# Mutating a minibinder against a Roadblock/LAMTOR2 domain

The target is a Roadblock/LAMTOR2 domain-containing protein from Nitrosopumilus.

Target sequence: MNELNIVDQEKFLNSIMNISGNIRYVMVYDLQGNMIHKRIMDGITDHLTEQENITALNHTIESWNFRNSLSEKIGNAHYTLQVYDNLMRVIFPFGNEMLLIVTLDNAGAPNDIIHRIQKIIG

Starting binder sequence: SFDFPLTLDELLDLARRVKSKAKGRKLVIPLLTARGEEYLVYFWPKTGIATIPMKDDNGQNVFVDLPVPN

Structure prediction before any mutation:
Amino acid sequence: MNELNIVDQEKFLNSIMNISGNIRYVMVYDLQGNMIHKRIMDGITDHLTEQENITALNHTIESWNFRNSLSEKIGNAHYTLQVYDNLMRVIFPFGNEMLLIVTLDNAGAPNDIIHRIQKIIG
Amino acid sequence: SFDFPLTLDELLDLARRVKSKAKGRKLVIPLLTARGEEYLVYFWPKTGIATIPMKDDNGQNVFVDLPVPN
């Protein structure tokens, strides 16, 4: 149903990764917490331990449910920006049942990167 | 340049202030930035995260999440 062929998946992930040298990795998760795709920039090690990534994912899912509960009053969120000392994470709704999660160095303004991602995912 | 509606320092200031006011409870309150701009700031005690709804520079709805360590 929401399958992408392998060539389209690689082209999509590469398009995101090529936006900026500040992008460290790109992930696609479903709303049940299953990892669908992951691409890490060559030579990059994940900043977070496995447990820290699980904690961040749980927060993302809880925040998503909260945002949905407010949509009648303030509209749907177009994206979430998570800000940490050393990295940022941007979360976009992707398809009907997935989240696109892009991790960036916290080394500059994310605005242009966010807008370019949105152009790619429509 | 970092032209998200608030600077990183402004975001962190709001996040720490809502946590301080929350006293370990869930809290949603309006707070003023140093520039006098008002934002509704949420604190989630289960995760220790502050959430600040705002509009980005293109008018899109964004929720900005900042973890606030103990």

All structures and binding effects described here are computed, not measured.

## Design 1: S1E

The mutation S1E leaves predicted binding essentially unchanged. In the binder's N-terminal loop, serine only grazes target A109, and glutamate does the same, finding no partner for its charge. Binder P53 gains a contact with target I74, to no evident benefit. The starting binder remains the parent sequence.

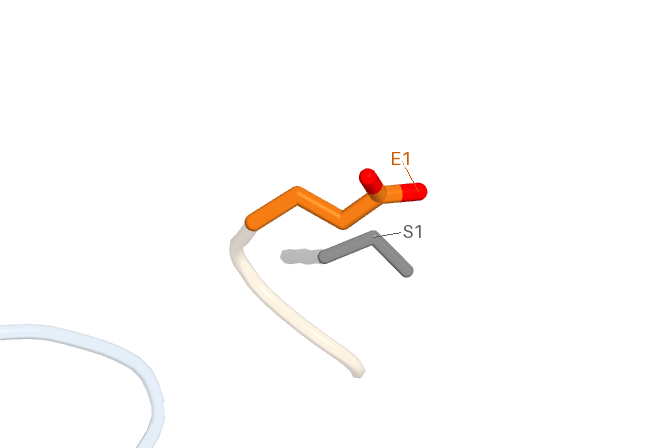
S1E, with the old binder overlaid on the new pose; close-ups show the old side chain in gray, the new in orange and target residues in blue, though none is near enough here. Throughout, dashed lines are the polar contacts of just the one model drawn; the text goes by what most predictions agree on, which may be fewer bonds.

## Design 2: F2I

With F2I, predicted affinity stays about the same. The loop phenylalanine brushes target A109 and P110, whereas isoleucine makes no lasting contact, and binder F4 loses its contact with target Y79. These interactions appear to contribute little, and F2 stays.

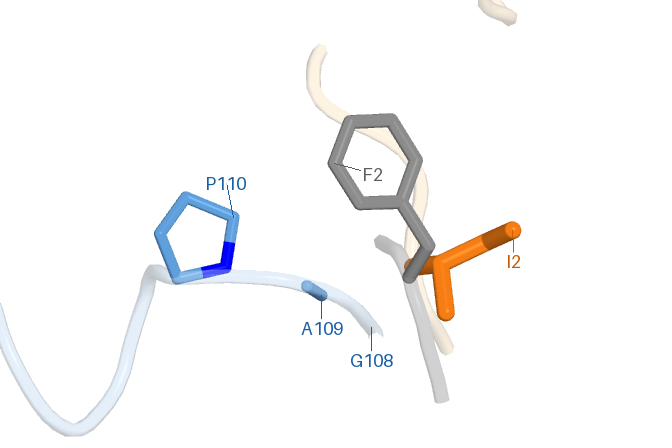
F2I beside target G108, A109 and P110.

## Design 3: D65E

D65E brings a large predicted gain and gives a new parent sequence. Position 65 lies in the binder's fourth strand, where its backbone hydrogen-bonds to that of target L81 and V83. The aspartate side chain hydrogen-bonds to target H59, rests against H59 and Q82, and forms a salt bridge with R67.

Glutamate, one methylene longer, preserves the backbone pairing, hydrogen-bonds to target H59, S63 and Q82, and lies against T80 and Q82. Binder P53 also meets target I74. The salt bridge is gone, so the extra reach probably supports a polar network worth more than that charge pair.

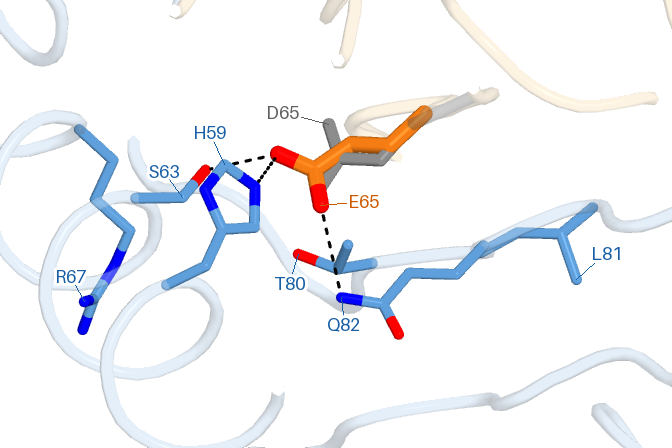
D65E among target H59, S63, R67, T80, L81 and Q82.

## Design 4: E65H

Predicted binding is sharply reduced by E65H. The variant cannot be placed reliably on the target, so its contacts are unknown. A bulky, mostly neutral ring plausibly cannot reproduce the hydrogen bonds that the flexible glutamate makes with target H59, S63 and Q82. The parent sequence keeps E65.

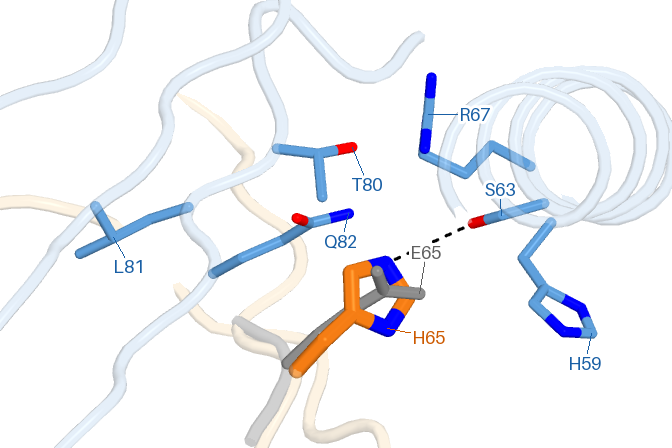
E65H with target H59, S63, R67, T80, L81 and Q82.

## Design 5: D56L

Predicted affinity decreases with D56L, and the mutation is dropped. In the binder's third strand, aspartate both touches and hydrogen-bonds to target Y79. Leucine has a similar branched shape but no polar side-chain atoms, and it only skims the tyrosine.

Binder D57 also loses a hydrogen bond to target N111, and binder P53 and Q60 lose contact with target I74 and Y79, respectively. Added packing between binder E65 and target H59 does not compensate. The aspartate may help to hold the adjoining loop in place.

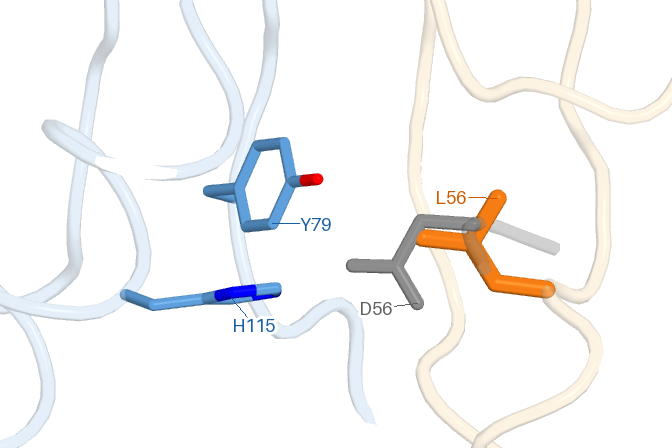
D56L near target Y79 and H115.

## Design 6: S1H

S1H makes no appreciable difference to predicted binding. Histidine lightly touches target G108 as well as A109, but remains as peripheral as serine. Elsewhere, binder N61 gains a backbone hydrogen bond with target Y79 and binder E65 settles against target H59, while binder D57 loses its bond to target N111. The parent sequence stays as it is.

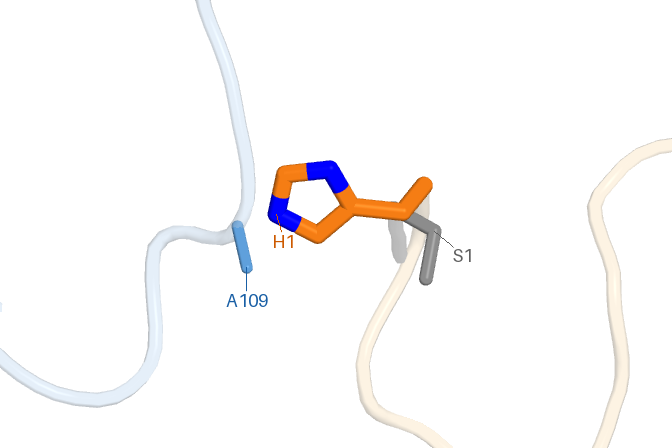
S1H next to target A109.

## Design 7: W44D

The modelled interface deteriorates with W44D. From the binder's second strand, tryptophan spreads across H59, E62, S63 and F66 on a target helix, whereas aspartate holds no stable contact. Losing that broad surface is the likely cause, and a negative charge near target E62 may add to it.

Binder I49 and F63 also lose contact with target H59 and T80, respectively, and the backbone of binder D3 no longer bonds to target N111. W44 is retained.

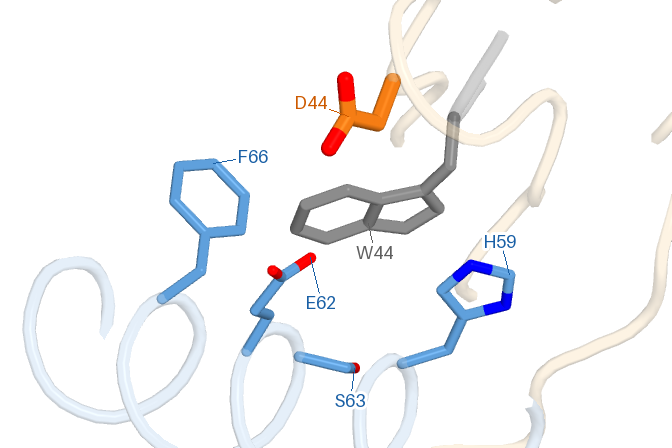
W44D facing target H59, E62, S63 and F66.

## Design 8: N61W

N61W is roughly neutral for predicted affinity and is not carried forward. This fourth-strand asparagine hydrogen-bonds to the backbone of target I74 and N76 and leans on H78. Tryptophan keeps the bond to I74 and the backbone pairing with H78, but gives up the N76 bond and leans on I74 instead. Binder Q60 loses contact with target Y79. The new nonpolar contact may offset what is lost.

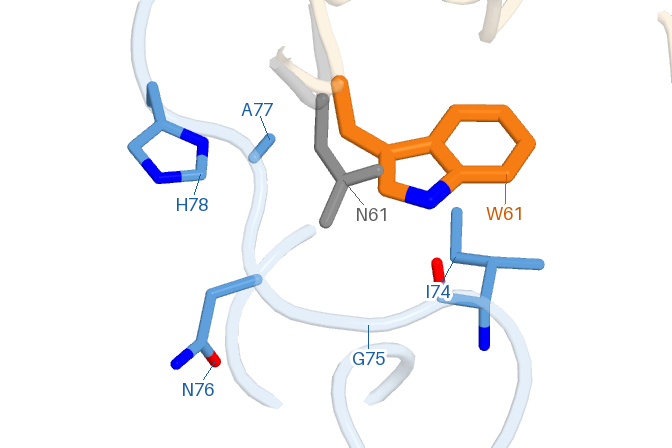
N61W alongside target I74, G75, N76, A77 and H78.

## Design 9: E65N

E65N causes a large predicted loss, so E65 stays. No dependable binding arrangement emerges, which leaves only chemistry to reason from. Asparagine is shorter than glutamate and uncharged, and probably cannot span target H59, S63 and Q82. Together with aspartate and histidine, it suggests that the site favors both glutamate's length and its carboxylate.

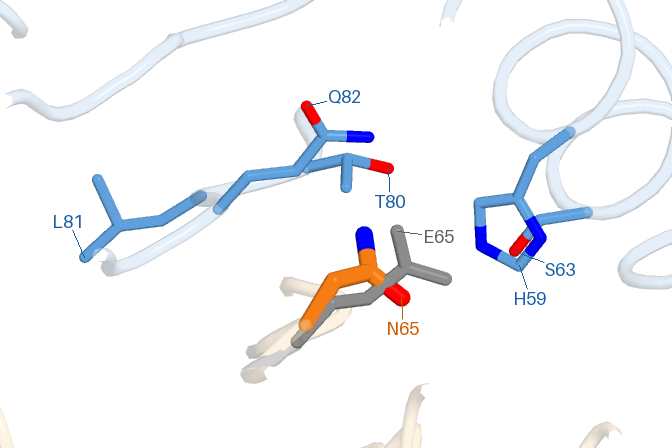
E65N overlaid on the parent's pose, with target H59, S63, T80, L81 and Q82.

## Design 10: P67V

After P67V, predicted binding is effectively unchanged. In the binder's fourth strand, proline and valine both sit against target Y84, suggesting that either small nonpolar side chain can cover the ring. Binder Q60 loses its contact with target Y79 at no apparent cost. The parent sequence keeps proline.

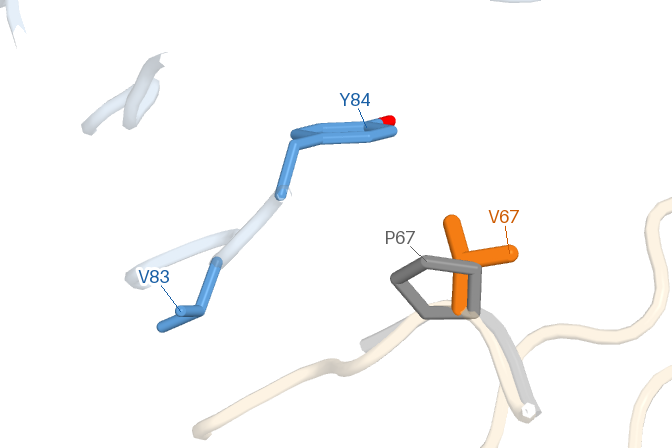
P67V beside target V83 and Y84.

## Design 11: S1T

S1T yields neither a predicted gain nor a loss, and is set aside. Threonine adds a methyl group and faint contact with target G108 to serine's faint contact with A109. Since acidic, aromatic and small polar residues all fare alike, this terminus seems to matter little.

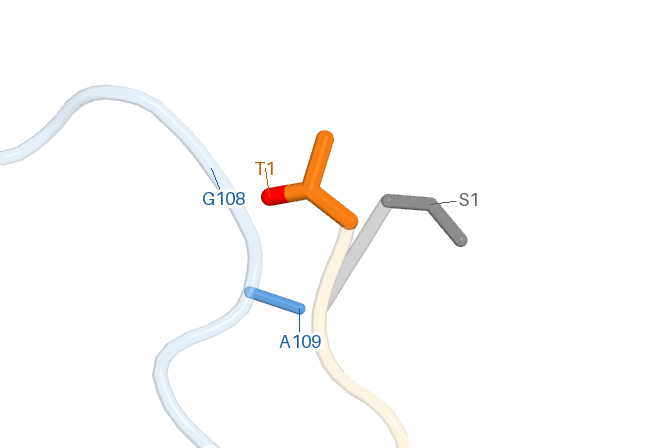
S1T near target G108 and A109.

## Design 12: V62R

With V62R, predicted affinity decreases steeply. Valine in the binder's fourth strand rests on target Y79. Arginine keeps that contact and even adds a hydrogen bond to it, while binder Q60 loses contact with the same tyrosine.

These contacts do not explain the result, since the Q60 contact also disappears in neutral designs. One possibility is that a long, charged side chain is costly to accommodate and strip of water here. V62 remains.

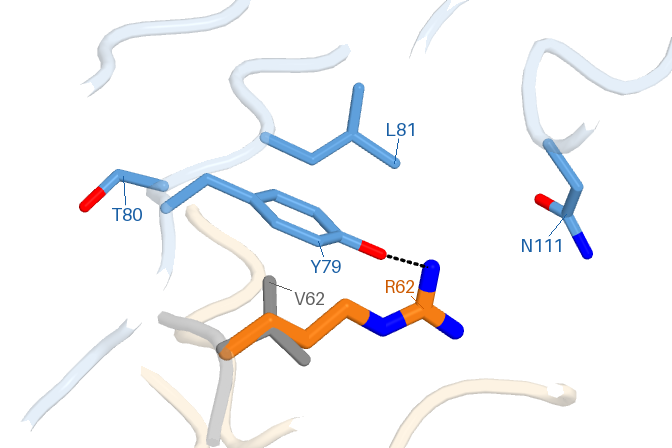
V62R with target Y79, T80, L81 and N111.

## Design 13: V64I

The modelled interface improves with V64I, which joins D65E in the parent sequence. At this fourth-strand position, valine scarcely reaches target L81 and V83. Isoleucine, one carbon larger, makes firm contact with L81. It probably fills a little hydrophobic space while keeping the beta-branched shape that suits a strand.

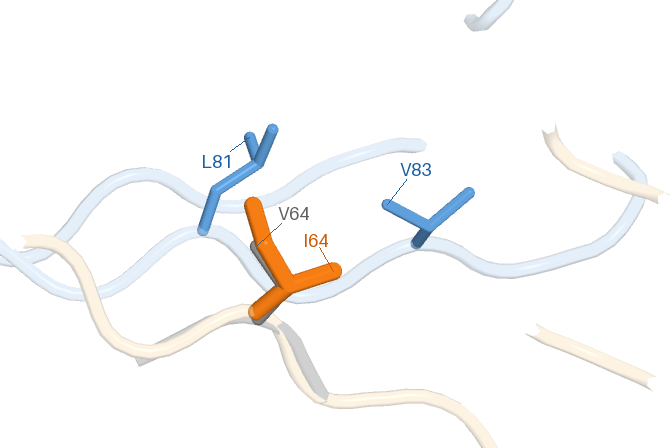
V64I opposite target L81 and V83.

## Design 14: I49M

Predicted affinity holds steady with I49M. Isoleucine in the binder's third strand contacts target H59, and the longer methionine reaches Y84 as well. The cost of ordering a more flexible side chain may cancel the added contact. The mutation is not adopted.

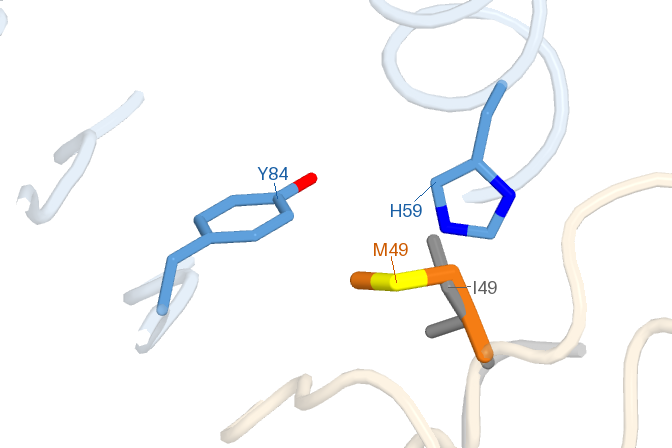
I49M with target H59 and Y84.

## Design 15: F63D

F63D improves predicted binding and enters the parent sequence. Phenylalanine in the binder's fourth strand lies against target R67, A77 and T80. Aspartate gives up A77 but keeps the other contacts and the backbone pairing with target Y79 and L81, and it adds a salt bridge to R67.

This is the arginine that lost its salt bridge with D65E, so giving it an acidic partner again is a plausible source of the gain. Other shifts may contribute: binder F4 meets target P110 and binder V28 meets target F66, although binder I64 loses its packing against target L81.

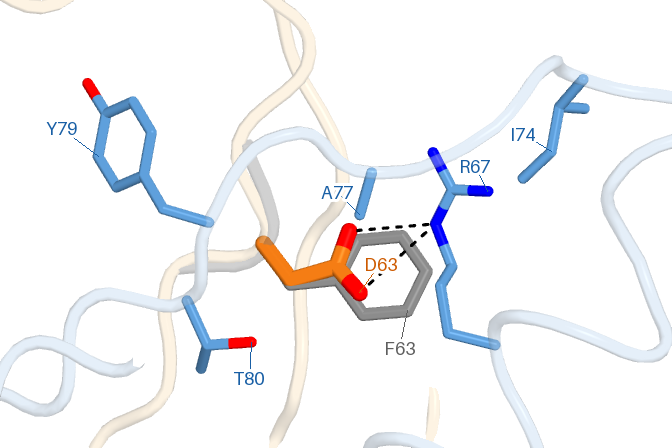
F63D among target R67, I74, A77, Y79 and T80.

## Design 16: N58Q

N58Q leaves predicted binding about where it was and is not kept. The binder's loop asparagine touches and hydrogen-bonds to target H115, while the longer glutamine only touches it. That bond appears to be worth little, perhaps because water can replace it.

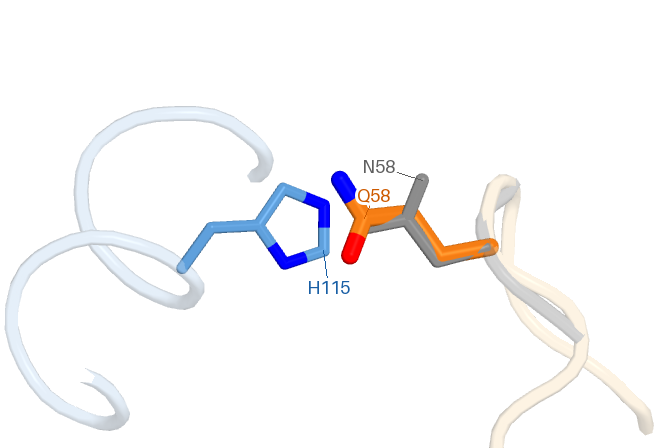
N58Q beside target H115.

## The resulting binder

The best design overall carries F63D+V64I+D65E. Its predicted binding is greatly improved over the start, and its interface is modelled with confidence.

Final sequence: SFDFPLTLDELLDLARRVKSKAKGRKLVIPLLTARGEEYLVYFWPKTGIATIPMKDDNGQNVDIELPVPN

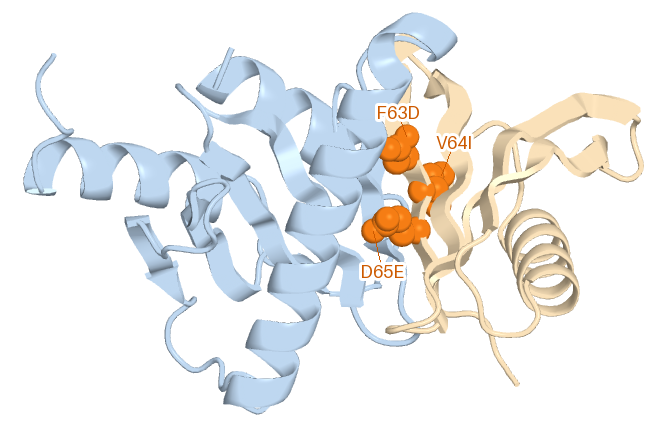
The final complex, with the target in pale blue, the binder in pale orange and the side chains of F63D+V64I+D65E as orange spheres.

## What this target wants from a binder

The predictions favor a binder strand that pairs, backbone to backbone, with the target between H78 and V83. Along it, binder position 65 favors glutamate, which reaches target H59, S63 and Q82, and position 63 favors aspartate beside target R67. The neighboring binder positions suit branched nonpolar residues: valine at 62, against target Y79, and isoleucine at 64, although its contact with target L81 does not persist in the final model.

Outside that strand, the models favor a large aromatic residue at binder position 44 to cover the target helix from H59 to F66, and a hydrogen-bonding residue such as aspartate at binder position 56 for target Y79.

The changes to avoid in the binder, by these predictions, are aspartate, asparagine or histidine at 65, arginine at 62, aspartate at 44 and leucine at 56. Binder positions 1, 2, 49, 58, 61 and 67 tolerate the mutations tried without a predicted gain, even where a new contact appears.